# Reshaping a nanobody against a Paenibacillus PRD domain

The target was a PRD domain-containing protein from Paenibacillus, and the sequence used may be just one domain of it.

Target sequence: MFNLNEVMEEIPQKTEASAEKLEIVQTLLTDLRLMSEDISLSIPHTKAVIIGIHLLAFLRRVDLDEYLPEIEPEMFEELSTESIELSKRLFSSYQFPPTRKLDDAEVFFLAVHFEAAKSN

Starting nanobody (VHH): QVQLQESGGGLVQAGGSLRLSCAASGSIFSLNTEGWYRQAPGKQRELVAAIFLGVLIFYANSVKGRFTISRDNAANTVYLQMNSLKPEDTAVYYCNVLRPAYDRPAGDYWGQGTQVTVSS

Residues are numbered sequentially along each chain, not by an antibody scheme. Nothing here was made or assayed; all structures and binding effects were computed.

The starting nanobody sat against a largely helical surface. In CDR2, its F52 lay on target M75, F108, F109 and V112, surrounded by L53, V55, L56 and F58. In CDR3, its L98, P100, A101, A106 and D108 covered a patch formed by target H54, L68, P69 and F109, and the P100 backbone hydrogen-bonded to target R61. The nanobody's L31 in CDR1 met target I50, and its framework L47 met target M75.

Each mutant was built from, and compared with, the best design so far, called the baseline. All substitutions were in the nanobody.

## 1. V55->E, F58->Y and D103->H

In CDR2, V55 rested on target A116 and F58 on target E74 and E78, while D103 in CDR3 had no lasting contact. Predicted binding was weaker, and the starting design remained the baseline. The mutant could not be placed reliably on the target, so its contacts could not show which substitution was responsible.

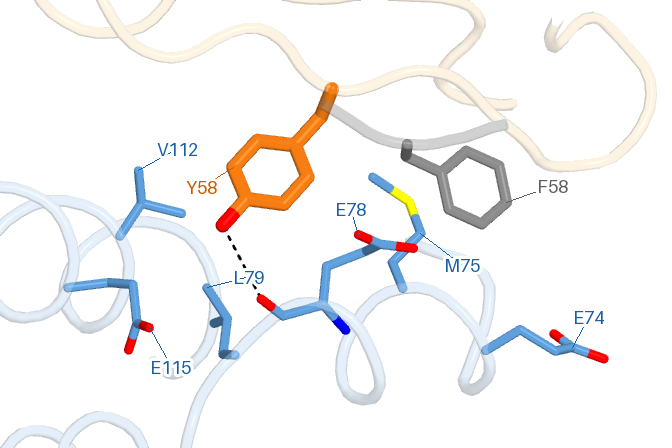
F58->Y near target E74, M75 and E78, with the old side chain gray, the new one orange and target residues blue. Throughout, dashed lines are the polar contacts of just the one model drawn; only those that persist from model to model count as bonds in the text.

## 2. R104->E and P105->S

CDR3's R104 lay near target R60, another positive charge, and P105 grazed target E66. Computed binding went up, and this mutant became the baseline. E104 only brushed target R60 and S105 made no steady contact, but nanobody T33, L56 and F58 gained contacts with target F109, F108 and M75, respectively. Charge relief was a tempting explanation, but removing a proline also frees the backbone, and the two effects were not separated.

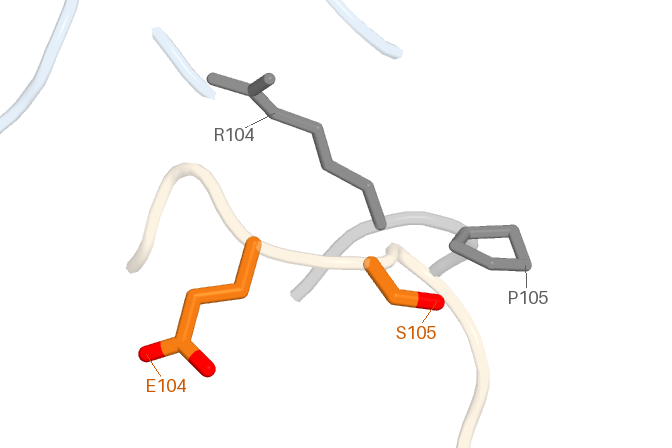
R104->E and P105->S, with the old binder laid onto the new pose and no target residue near enough to draw.

## 3. F52->I, L53->I and L56->F

All three CDR2 residues touched target V112. F52 also met target M75, F108 and F109, L53 met target H113, and L56 met target E78, L79 and F108. Predicted affinity decreased sharply, and the mutant was dropped. No dependable pose emerged. All the replacements were hydrophobic, which suggested that this patch cared about shape as well as greasiness.

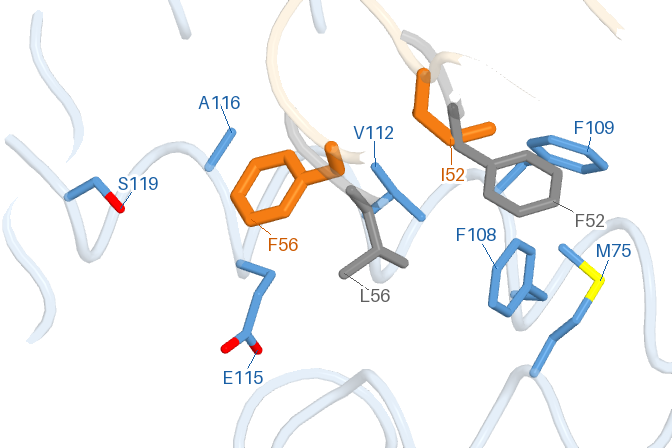
L56->F and F52->I beside target M75, F108, F109 and V112.

## 4. L98->I

L98 in CDR3 lay against target L68, P69 and F109. Moving its branch point closer to the backbone left predicted binding about the same, so leucine stayed. I98 retained only target P69, which nanobody D108 now also contacted. The position apparently tolerated a modest change in aliphatic shape.

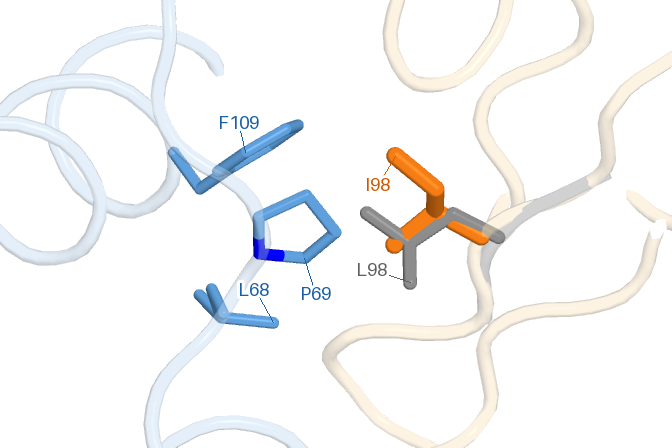
L98->I with target L68, P69 and F109.

## 5. Y102->V and D103->H

These CDR3 neighbors made only glancing contacts, Y102 with target I53 and A57, and D103 with target A57 and R60. The predicted effect was strongly negative, and neither substitution was kept. The binding arrangement became uncertain. Losing a negative charge near target R60 might have mattered, but the pair could not be judged separately.

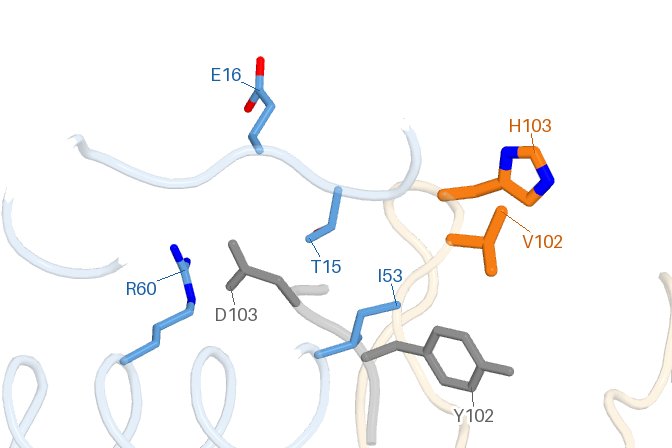
D103->H and Y102->V near target I53 and R60, with the mutant laid onto the earlier pose.

## 6. D103->Y

This time only the CDR3 aspartate, which skimmed target A57 and R60, was replaced. Computed binding went down steeply, and the baseline stood. With no trustworthy pose, the reason was open: the small acid may have complemented nearby positive charge, or supported a loop shape that an aromatic ring did not.

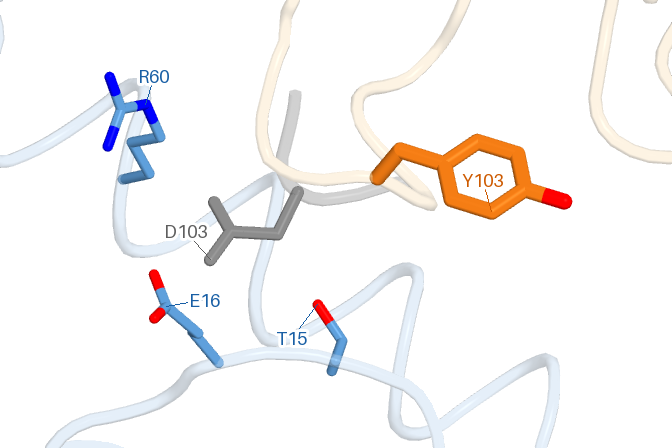
D103->Y near target T15, E16 and R60, with the mutant overlaid on the earlier pose.

## 7. A101->I

The methyl group of A101 in CDR3 sat against target H54. Isoleucine was predicted to weaken binding greatly and was rejected. The mutant found no convincing placement. As the loop then lay, there was probably too little room beside that histidine for a branched side chain.

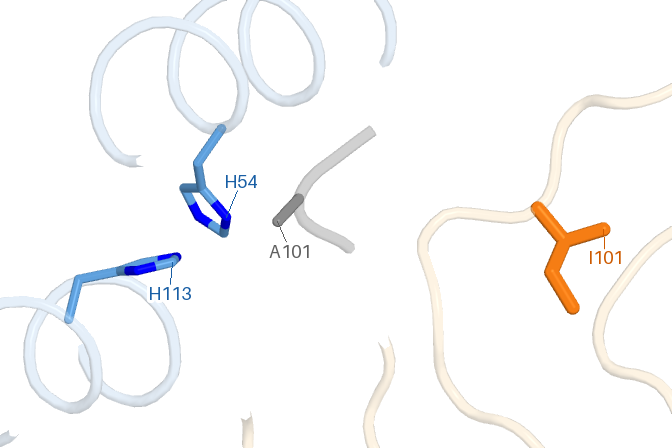
A101->I near target H54 and H113, with the mutant superimposed on the earlier pose.

## 8. T33->I and E104->Q

T33 in CDR1 contacted target F109, and E104 in CDR3 just reached target R60. Predicted affinity decreased, so both original residues stayed. The modelled complex was too uncertain to interpret. One substitution removed a hydroxyl and the other a charge, and neither could be blamed individually.

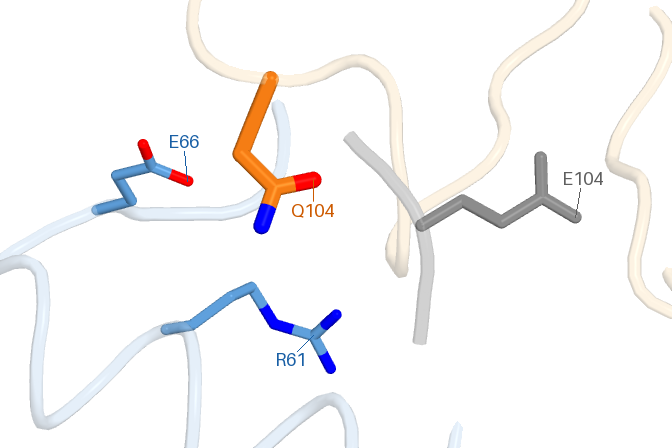
E104->Q near target R61 and E66, with the mutant laid onto the earlier pose.

## 9. A101->R

The CDR3 alanine against target H54 was exchanged for a long, positively charged side chain. Predicted binding was much weaker, and alanine was retained. Again there was no reliable pose. Since isoleucine had fared similarly, crowding in this version of the loop was a simpler inference than charge.

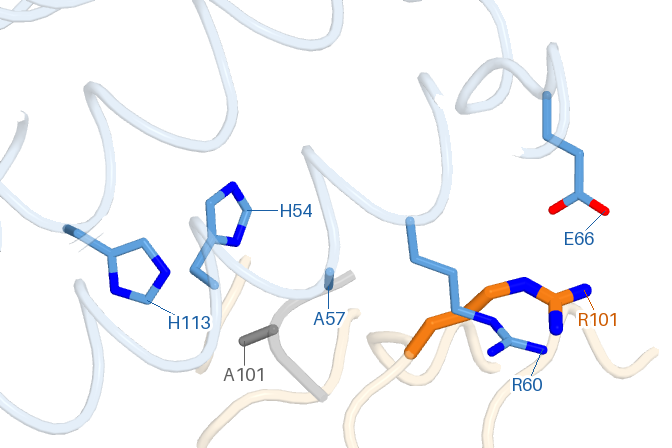
A101->R near target H54, A57 and R60, with the mutant overlaid on the earlier pose.

## 10. Y102->V, E104->R and D108->Q

All three CDR3 residues touched the target lightly: Y102 at I53 and A57, E104 at R60, and D108 at P69. Together, the substitutions were predicted to strengthen binding, and they entered the baseline. V102 skimmed target R60, R104 lay along target L64, and Q108 settled onto target P69. Nanobody A106 gained target L68, while T33 lost target F109.

CDR3 seemed to have seated itself better, though no single substitution could take the credit. Valine at 102 had also appeared in mutant 5, a reminder that a residue can belong to both weaker and stronger combinations.

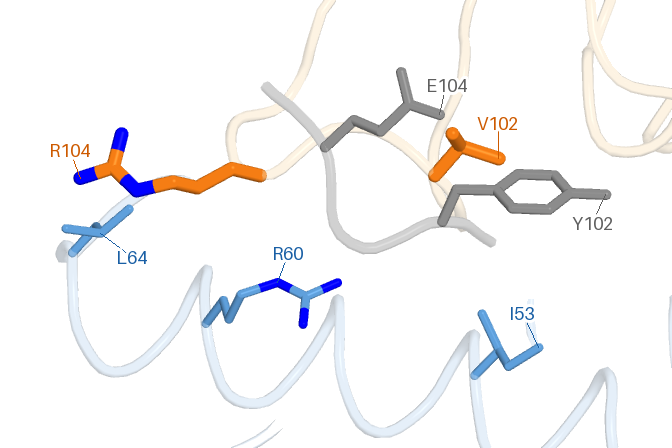
E104->R and Y102->V with target I53, R60 and L64.

## 11. A101->G

Glycine removed the CDR3 methyl group that rested on target H54. Predicted affinity was essentially unchanged, and the substitution was not adopted. G101 only grazed target I53, H54 and A57. However, nanobody P100 picked up target H54, T33 regained target F109, and the D103 backbone hydrogen-bonded to target R60. These adjustments may have offset the lost methyl.

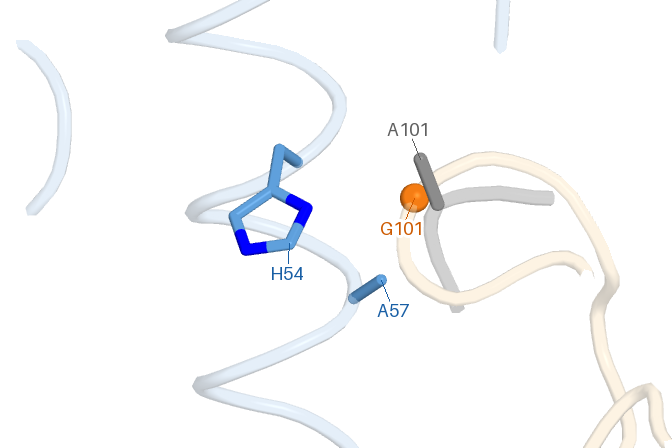
A101->G beside target H54 and A57.

## 12. R104->E

R104 in CDR3 now lay against target L64. Reversing its charge had a large negative predicted effect, so arginine stayed. E104 made no lasting contact, although nanobody T33 recovered target F109. Arginine's long hydrocarbon stem may have served this loop in a way glutamate could not. The same substitution had been part of mutant 2, so its effect probably depended on its neighbors, and simple repulsion from target R60 was an inadequate guide.

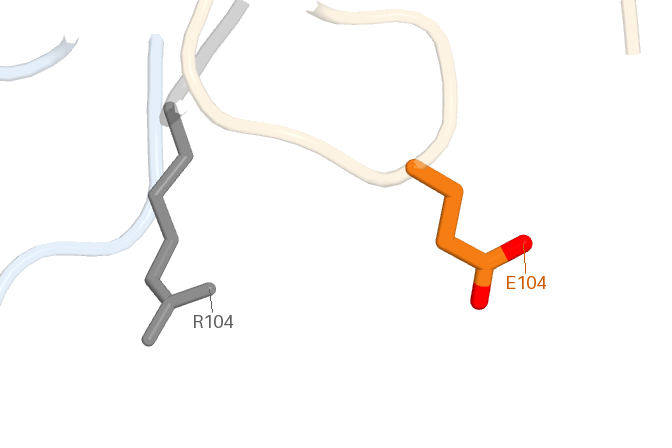
R104->E, with the old binder laid onto the new pose and no target residue within drawing range.

## 13. L56->H

L56 in CDR2 nestled against target E78, L79 and V112. Computed binding fell markedly, and the mutant was discarded. No credible pose remained. A flat, polar ring was probably a poor replacement for leucine between two aliphatic target residues. Phenylalanine here in mutant 3 was consistent with a dislike of rings, though it had not been tried alone.

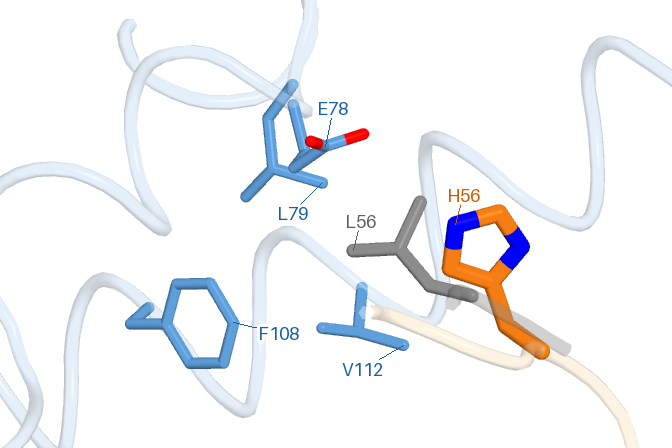
L56->H among target E78, L79, F108 and V112.

## 14. I57->V, P100->Y, S105->T and A106->F

I57 in CDR2 brushed target E78. In CDR3, P100 met target L68 and F109 and hydrogen-bonded through its backbone to target R61, S105 grazed target E66, and A106 touched target L68. Predicted binding was far weaker, and none of these was carried forward. The pose was unresolved. Two new aromatic rings near target L68 could have crowded the loop, but that remained a guess.

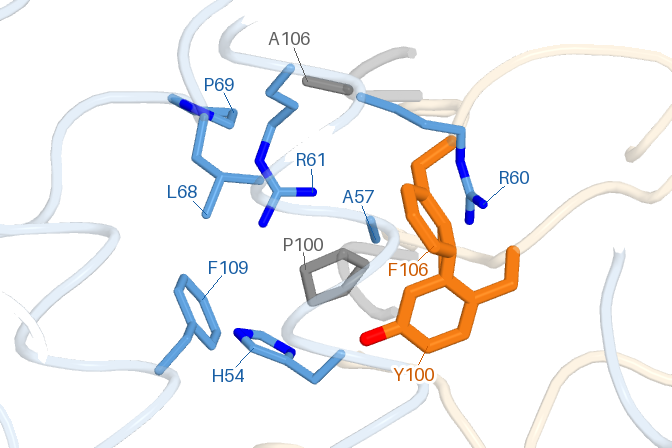
P100->Y and A106->F near target R61, L68 and F109, with the mutant superimposed on the earlier pose.

## 15. F52->V

The CDR2 ring of F52 spanned target M75, F108, F109 and V112. With the smaller valine, predicted affinity increased, giving a new baseline. V52 gave up target M75 but kept the other contacts, while nanobody T33 gained target F109 and framework L47 reached target E72. Less bulk may have let the surrounding surfaces settle together. In mutant 3, the similar isoleucine had come with two other substitutions, so that result had said little about this position.

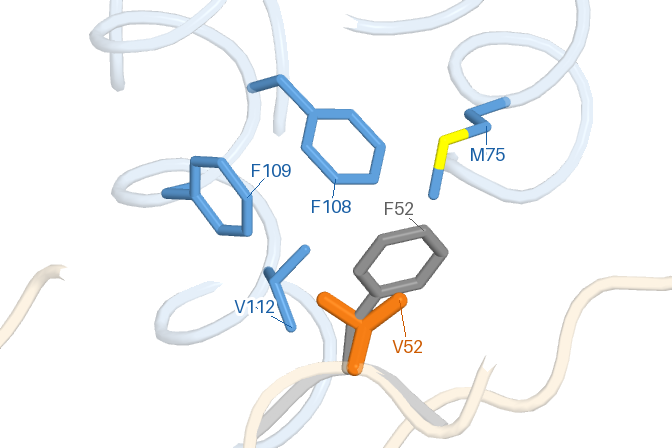
F52->V against target M75, F108, F109 and V112.

## 16. L98->W, A101->Q, D103->Y and R104->E

In CDR3, L98 contacted target P69 and F109, and A101 contacted target H54. D103 skimmed target A57, while R104 by now only brushed target R60 and E66. The predicted effect was negative, and the baseline held.

W98 added target L68, Q101 kept target H54, and Y103 reached target R60 and L64. E104 had no steady partner, and nanobody T33 lost target F109. The added contacts did not explain the decline, but D103->Y and R104->E had each been unfavorable alone.

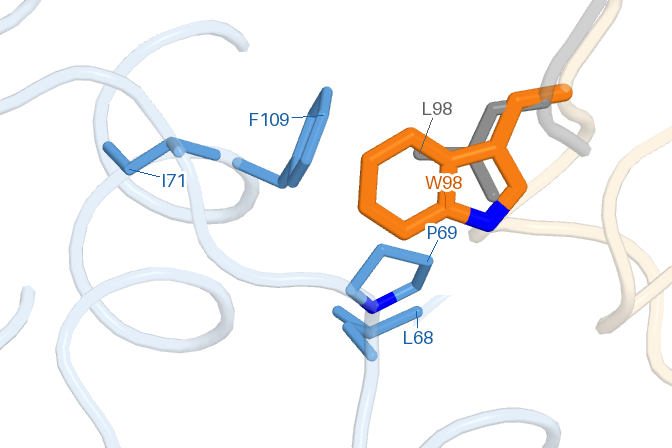
L98->W with target L68, P69, I71 and F109.

## 17. P100->I

P100 in CDR3 lay on target L68 and F109, with its backbone hydrogen-bonded to target R61. Computed binding went up, and isoleucine joined the baseline. I100 contacted target H54 and L68, without the hydrogen bond or target F109. Nanobody L31 gained target H54, and framework K64 formed a salt bridge with target E78, while A101 lost target H54 and T33 lost target F109. Replacing the rigid proline with a hydrophobic, less constrained residue probably let the whole interface readjust.

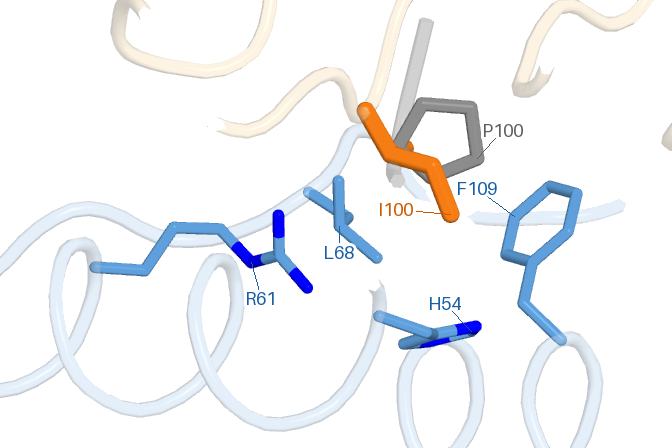
P100->I among target H54, R61, L68 and F109.

## 18. F58->Y, R99->Q, A101->R and S105->P

F58 in CDR2 rested on target E74, M75 and E78. In CDR3, R99 had no stable contact, A101 now only grazed target A57, and S105 brushed target L64 and E66. Predicted binding was stronger, and all four substitutions were kept.

Y58 held target M75 and E78, Q99 stayed free, R101 skimmed target A57, and P105 lay against target E66. Nanobody I100 lost target H54. The source of the gain was not isolated. Arginine at 101, so costly in mutant 9, may have been accommodated because that position no longer pressed on target H54.

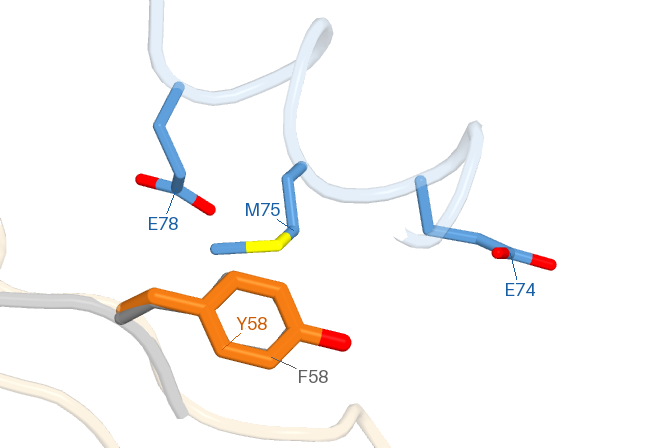
F58->Y beside target E74, M75 and E78.

## 19. V55->E

V55 in CDR2 touched target A116. Glutamate made no appreciable difference to predicted binding, so valine stayed. E55 preserved that contact and formed a salt bridge with target K47, while nanobody L56 gained target F108. The cost of stripping water from two charges may have cancelled their attraction.

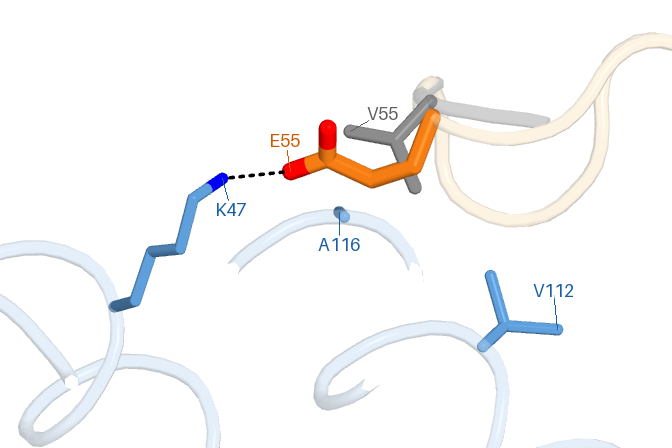
V55->E with target K47, V112 and A116.

## The resulting design

Mutant 18 was the best overall, with a confidently modelled interface and far stronger predicted binding than the start. It carried F52->V, F58->Y, R99->Q, P100->I, A101->R, Y102->V and D108->Q; positions 104 and 105 had returned to their original residues.

Final sequence: QVQLQESGGGLVQAGGSLRLSCAASGSIFSLNTEGWYRQAPGKQRELVAAIVLGVLIYYANSVKGRFTISRDNAANTVYLQMNSLKPEDTAVYYCNVLQIRVDRPAGQYWGQGTQVTVSS

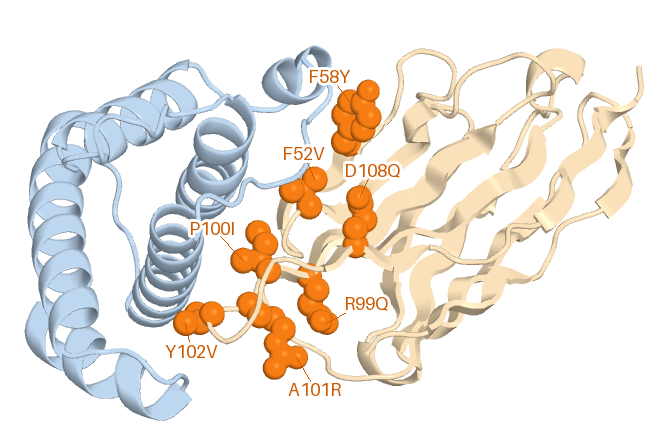
The whole final complex, with the target pale blue, the binder pale orange and side chains that differ from the start as orange spheres.

## What the predictions favored

The predictions favored aliphatic CDR2 side chains on the target's F108, F109 and V112 patch: a compact valine at nanobody position 52, flanked in the final design by L53 and L56. Beside them, nanobody Y58 covered target M75 and E78, and framework K64 paired with that glutamate. Position 55 accepted either valine or glutamate.

In CDR3, the favored design was again largely aliphatic. Leucine at 98 met target P69 and F109, and isoleucine at 100 met target L68. V102 ended up against target T15, I53, L56 and A57, though its contribution was never isolated. CDR1's L31 added target I53 and H54.

The predictions argued against histidine at nanobody position 56, aromatic replacements for D103, bulk at 101 while it pressed on target H54, and glutamate at 104 once CDR3 carried V102 and Q108. Extra contacts or a new salt bridge did not guarantee a predicted gain. The clearest gains came from reshaping hydrophobic side chains that already sat at the interface.